# Nanobody mutations against a DUF3343 domain-containing protein

Target, a DUF3343 domain-containing protein from a Planctomycetota bacterium: MVRGVVLFHTIHDLFRLEAELKRLGIATKAIPTPRELSSDCGSALAFDPAHLNAVRKAVEALKLETEGIAQIDH

Starting nanobody, numbered sequentially rather than by an antibody scheme: QVQLQESGGGLVQPGGSLRLSCAASGDIFSRLDVGWYRQAPGHQRELVAVKFVNGNTLYTESVKGRFTISRDNARKMVYLQMNSLKPEDTAVYYCNAYIQPAYRRPGEEYDYWGQGTQVTVSS

This is the structural model for those sequences.
């Protein structure tokens, strides 16, 4: 199953994005940062790639500085 | 500002291949996340693939392994190679360019769309 993940500098930013996406009705899951990726934060936020635009808008609205988005296949 | 022009759509049999192209104008190509979206009649526009400024890619499940997004920075071109096409891939395909907040200049548009090119997969 293909998932997008948002990578974060801090766990606080992950929680902020997770809460906003939940408010918008978009399912996400906090997971340990996959081994093939690295981030300052040990957790990443997984999402369905179909929601990429909504994720981008939420990052913008919250003015988050993320470490970017990557793909995983779980 | 950027203008996007798609080409390469058409009619193809199931199992066939097509390569879509998108020409981007302007001097800002190096700051763009580039991508492809599609919309079938009666459906919402959906992501197909994106290639981020940093080189990472993201595909939807339905196209992973069959479609490949690429970019040519020197020619300011974005491509979508579509292999093993299925009737459910029938849609209008749109080129998209997006400027992440960190790269934006004041007052600059950051979300650009092409006009679309029709892909029809039918016997």
């Amino acid at each position: 199953m293909v998932r997008g993940v948002v990578l974060f500098h801090t766990i606080h930013d992950l929680f902020r994005l997770e809460a906003e996406l939940k408010r918008l009705g978009i399912a996400t899951k906090a997971i340990p940062t996959p081994r093939e990726l690295s981030s300052d934060c040990g957790s990443a936020l997984a999402f369905d790639p179909a929601h990429l635009n909504a994720v981008r808008k939420a990052v913008e609205a919250l003015k988050l500085e993320t470490e970017g988005i990557a793909q995983i296949d779980h | 500002q950027v203008q996007l022009q798609e080409s390469g759509g058409g009619l193809v049999q199931p199992g066939g291949s097509l390569r879509l192209s998108c020409a981007a104008s302007g001097d800002i190509f190096s700051r763009l996340d580039v991508g492809w979206y599609r919309q079938a009649p009666g459906h919402q526009r959906e992501l197909v693939a994106v290639k981020f400024v940093n080189g990472n890619t993201l595909y939807t499940e339905s196209v992973k392994g069959r479609f490949t997004i690429s970019r040519d920075n020197a020619r300011k071109m974005v491509y979508l190679q579509m292999n093993s096409l299925k009737p459910e891939d029938t849609a209008v395909y749109y080129c998209n360019a997006y400027i992440q907040p960190a790269y934006r200049r004041p007052g600059e548009e950051y979300d650009y769309w092409g006009q679309g090119t029709q892909v029809t997969v039918s016997s």

All structures and outcomes here were computed from models of the binding interface, not measured.

## Design 1: L to I at position 58

In simulations of the complex, changing L to I at position 58 made binding far less favorable than in the starting design. L58, in CDR2, had rested against target F47, P49, L52 and Q71, whereas isoleucine kept only P49 and Q71. Branching closer to the backbone probably spoiled the fit to this largely hydrophobic patch. A new contact between binder Y110 and target E60 did not compensate.

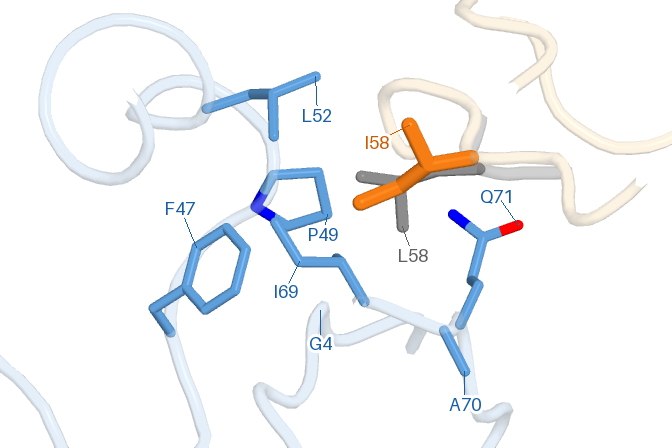
L to I at position 58, with the old side chain gray, the new one orange, and target residues including F47, P49, L52 and Q71 blue. Throughout, dashed lines are the polar contacts of just the one model drawn; the description keeps to bonds found in a majority of the models.

## Design 2: F to H at position 52

For F to H at position 52, the predicted binding outlook was strongly negative. This CDR2 phenylalanine had leaned on target I69, and with histidine the complex could not be modelled reliably. A smaller, more polar ring was probably a poor partner for isoleucine.

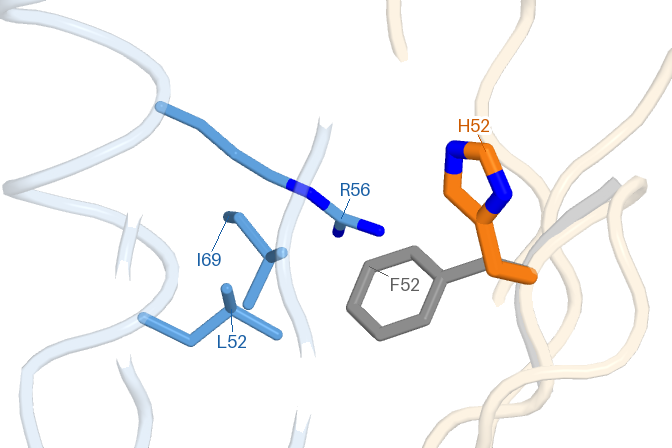
F to H at position 52, laid onto the earlier pose, with target L52, R56 and I69.

## Design 3: Y to V at position 59

Against the target, Y to V at position 59 was predicted to perform on par with the starting design, which remained the current lead. Both residues hydrogen-bonded to target Q71 through their backbone, so this CDR2 contact did not need the aromatic ring.

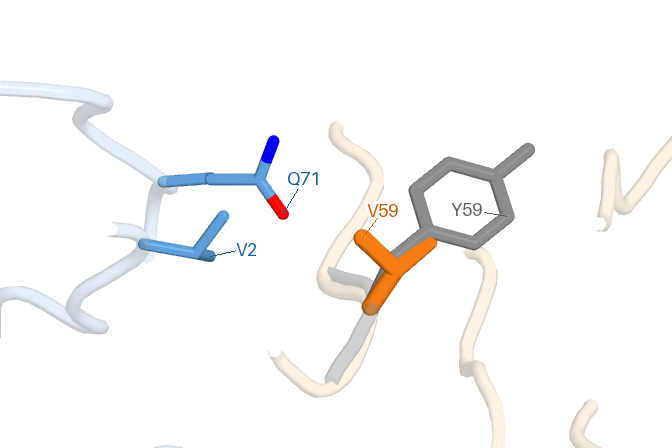
Y to V at position 59, with target V2 and Q71.

## Design 4: Y to R at position 98

Changing Y to R at position 98 gave what was predicted to be a far poorer binder than the current lead. Y98, in CDR3, had lain against target R56 and E60 and hydrogen-bonded to E60. No dependable pose emerged with arginine, perhaps because it removed the ring and brought positive charge near target R56.

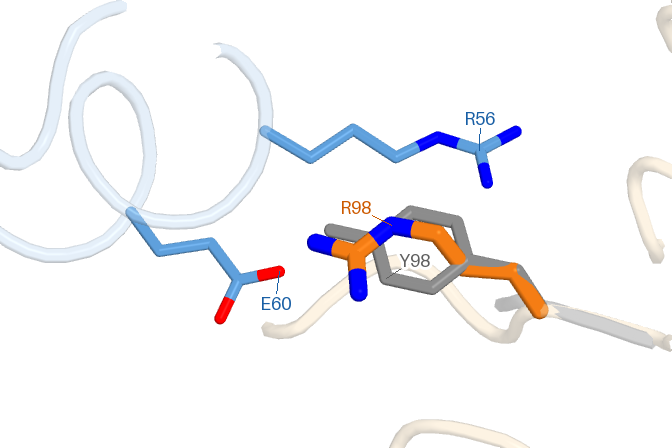
Y to R at position 98, laid onto the earlier pose, with target R56 and E60.

## Design 5: T to E at position 57

Following T to E at position 57, the nanobody was expected to bind more strongly, and this design became the current lead. Both residues at this CDR2 position only grazed target Q71. Binder Y110 gained a contact with target E60, but that had also happened in design 1, so the contacts left the improvement unexplained.

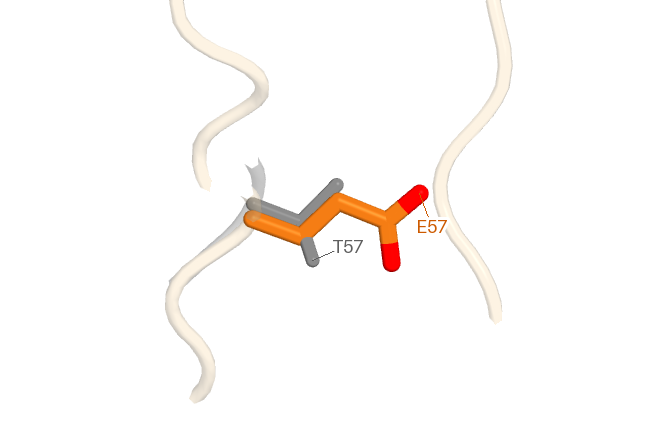
T to E at position 57, with no target residue close enough to be drawn.

## Design 6: N to T at position 56

In simulations, N to T at position 56 bound far less favorably than the current lead. Binder N56, in CDR2, had hydrogen-bonded to the backbone of target I69 and touched A70. Threonine kept only the A70 contact, probably being too short to make the bond.

Elsewhere, binder F52 reached target A70, and the backbones of binder E57 and L58 bonded to target Q71. However, framework Y37 and E61 lost their hydrogen bonds to target N53 and the V2 backbone, respectively.

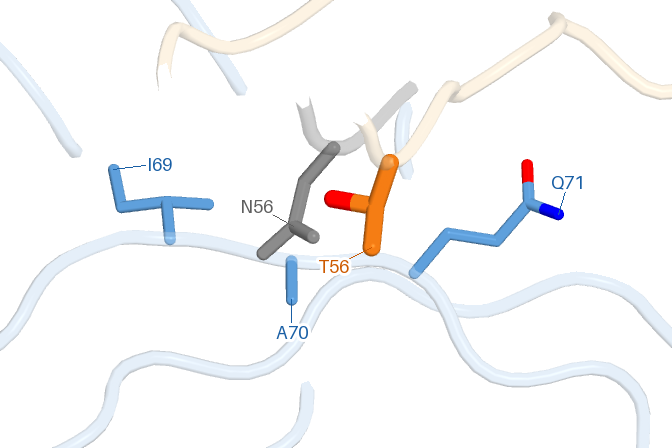
N to T at position 56, with target I69, A70 and Q71.

## Design 7: Y to K at position 110

The computed binding outlook for Y to K at position 110 was positive, and the mutation joined E57 in the current lead. The CDR3 tyrosine had pressed against target E60, while lysine scarcely reached it. No salt bridge appeared, and the contacts did not account for the gain.

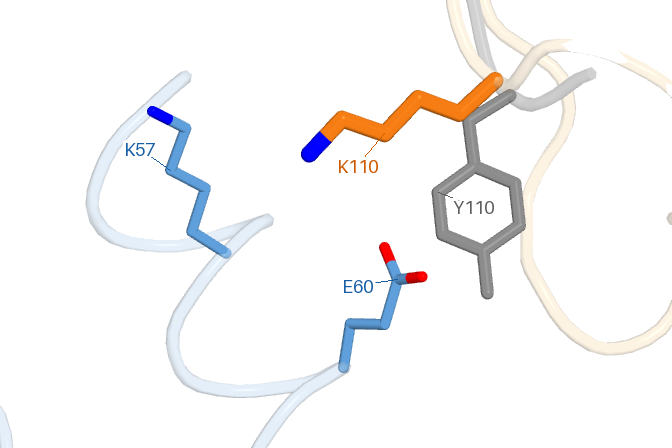
Y to K at position 110, with target K57 and E60.

## Design 8: Y to E at position 98

With Y to E at position 98, the nanobody was predicted to perform far worse than the current lead, where Y98 lay against target R56. Glutamate touched target N53 and formed salt bridges with target R56 and K57, but the nanobody sat in a different pose. Pairing charges apparently could not replace the fit that the ring had supported.

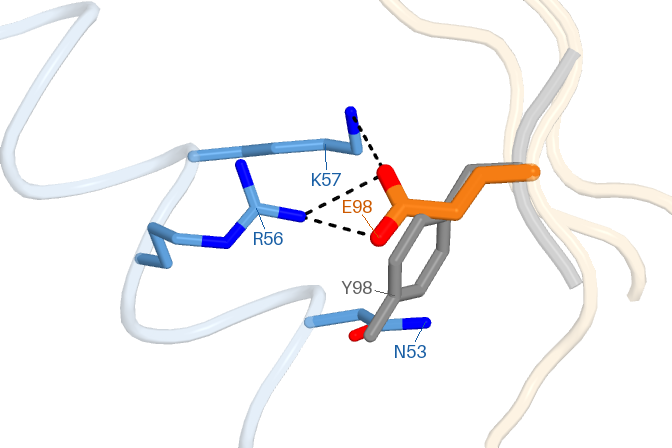
Y to E at position 98, with the old binder laid onto the new pose beside target N53, R56 and K57.

## Design 9: N to W at position 56

Changing N to W at position 56 produced a far poorer predicted binder than the current lead. Tryptophan touched target L37 and A70 but lost the hydrogen bond to the target I69 backbone. Since both a small and a bulky replacement had dropped this bond, asparagine's well-placed amide seemed more valuable than added surface.

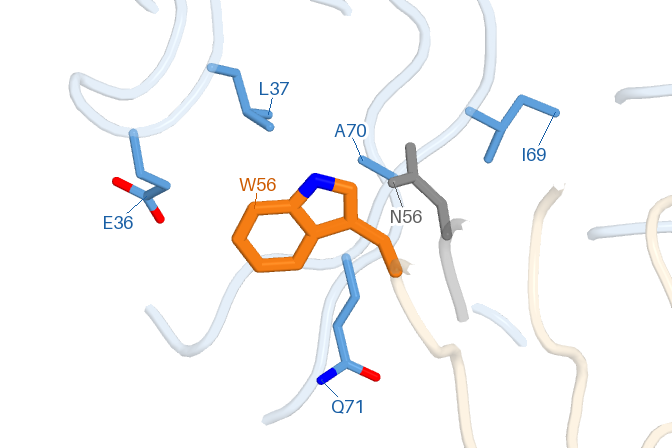
N to W at position 56, with target E36, L37, I69, A70 and Q71.

## Design 10: Y to D at position 98

After Y to D at position 98, binding was expected to be much weaker than in the current lead. Aspartate gave up the contact with target R56 and formed a salt bridge with target K57, again in an altered pose. With either charge faring badly here, the tyrosine ring looked like the important feature.

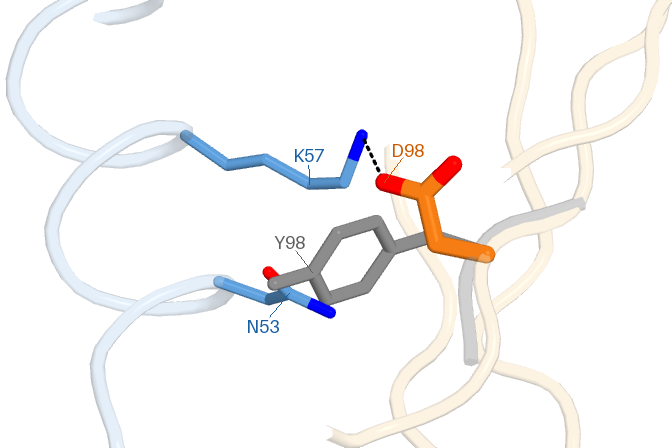
Y to D at position 98, with the old binder laid onto the new pose beside target N53 and K57.

## Design 11: L to T at position 58

Simulations of L to T at position 58 indicated far less favorable binding than for the current lead. Leucine's contacts with target F47, P49, L52 and Q71 gave way to an uncertain pose. Threonine branches near the backbone like isoleucine and is also smaller and polar, so it probably filled the patch poorly.

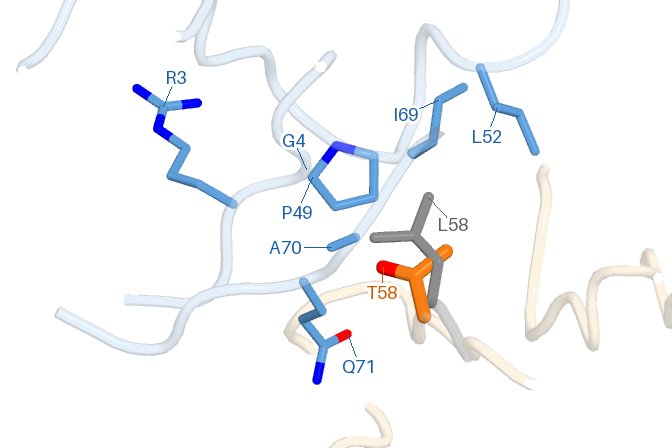
L to T at position 58, laid onto the earlier pose, with target residues including P49, L52 and Q71.

## Design 12: F to S at position 52

For F to S at position 52, the modelled outlook was sharply negative relative to the current lead. As with histidine, the nanobody could not be placed with confidence. Serine presumably offered too little nonpolar surface to cover target I69 as phenylalanine had.

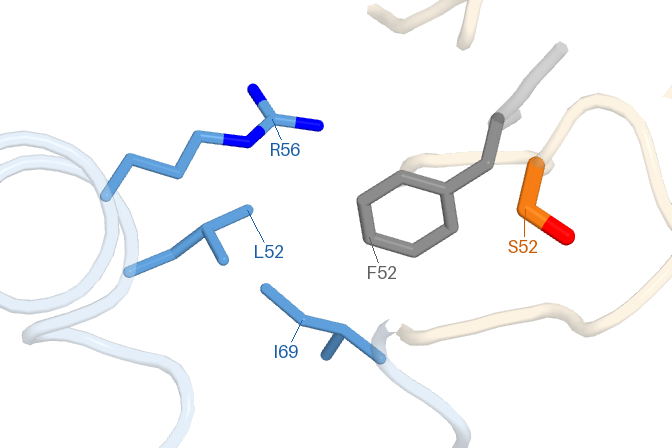
F to S at position 52, with target L52, R56 and I69.

## Design 13: Y to G at position 59

Against the target, Y to G at position 59 was predicted to outperform the current lead, and it was carried forward with E57 and K110. The backbone hydrogen bond to target Q71 survived, as it had with valine. Glycine may have let the backbone settle more comfortably, although the unchanged contact did not show this.

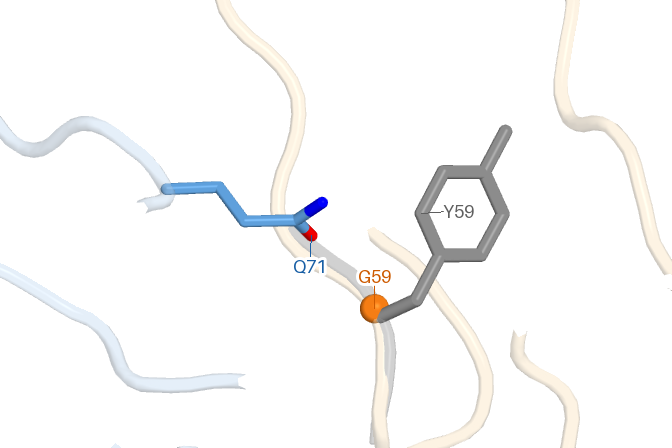
Y to G at position 59, with target Q71.

## Design 14: F to L at position 52

Changing F to L at position 52 gave a binder predicted to be far poorer than the current lead. Leucine still touched target I69, and binder K110 moved against target E60. However, binder Y37 lost both its packing and its hydrogen bond with target N53, and binder N56 lost its bond to the I69 backbone. Hydrophobicity alone seemed insufficient, and the phenyl ring probably helped position other contacts.

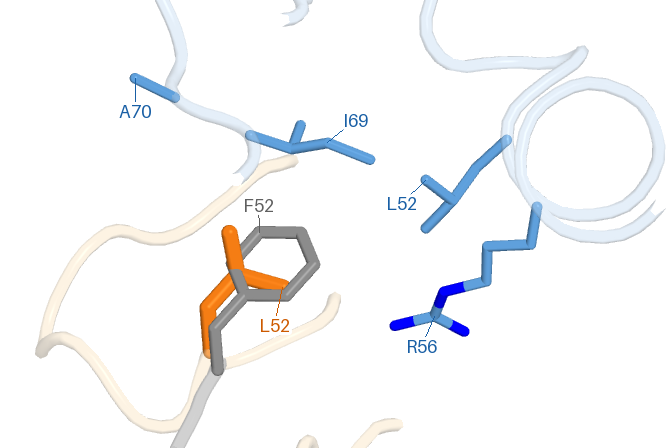
F to L at position 52, with target L52, R56, I69 and A70.

## Design 15: K to H at position 110

Following K to H at position 110, binding was expected to be about as strong as before, and the current lead kept lysine. Histidine made no consistent contact where lysine had brushed target E60, and binder P101 also lost touch with E60. Neither lysine's charge nor its slight contact therefore seemed essential.

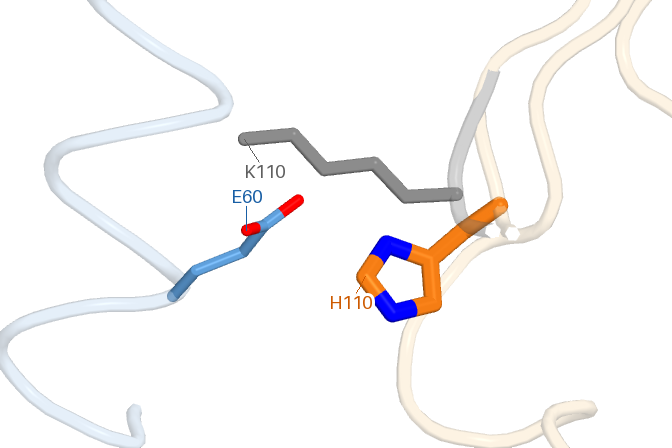
K to H at position 110, with target E60.

## Design 16: Y to E at position 98

In simulations, Y to E at position 98, now made alongside G59, again bound far less favorably than the current lead. Tyrosine's packing on target R56 was replaced by contact with target N53 and salt bridges to target R56 and K57. The pose shifted as in design 8.

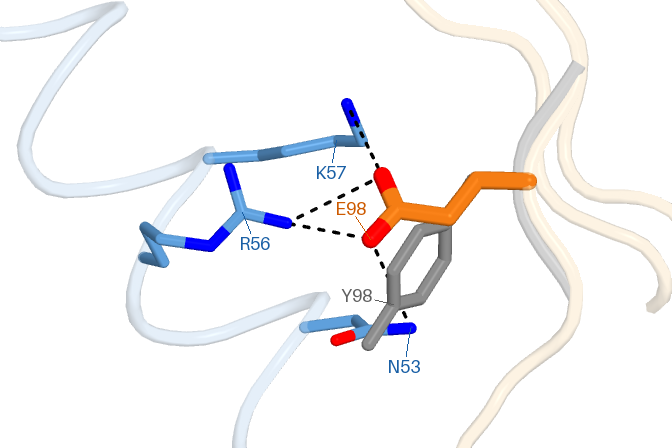
Y to E at position 98, with the old binder laid onto the new pose beside target N53, R56 and K57.

## The resulting nanobody

The best overall was design 13, combining T to E at position 57, Y to G at position 59 and Y to K at position 110. Its interface was modelled with confidence, and it was predicted to bind far better than the starting design.

Final sequence: QVQLQESGGGLVQPGGSLRLSCAASGDIFSRLDVGWYRQAPGHQRELVAVKFVNGNELGTESVKGRFTISRDNARKMVYLQMNSLKPEDTAVYYCNAYIQPAYRRPGEEKDYWGQGTQVTVSS

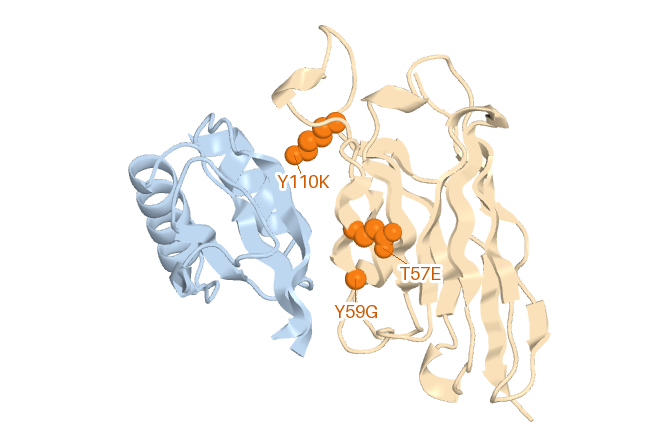
The whole final complex, with the target pale blue, the binder pale orange, and side chains that differ from the start as orange spheres.

## What the predictions favored for this target

The predictions favored closely fitting side chains at four binder positions: leucine at 58 against target F47, P49 and L52, phenylalanine at 52 against target I69, asparagine at 56 bonding to the I69 backbone, and tyrosine at 98 against target R56.

Other contacts went untested by mutation. Binder L47 and V50 covered target L52, Y37 bonded to target N53, and E61 bonded to the target V2 backbone. Binder D33, K64 and R104 formed salt bridges with target R56, D73 and E60, respectively.

Predicted gains came where side chains made little contact, with glutamate at 57, glycine at 59, and lysine at 110, where histidine did about as well. The models argued against early-branching residues at 58, smaller or polar residues at 52, losing the hydrogen bond at 56, and placing a charge at 98, even one that formed new salt bridges.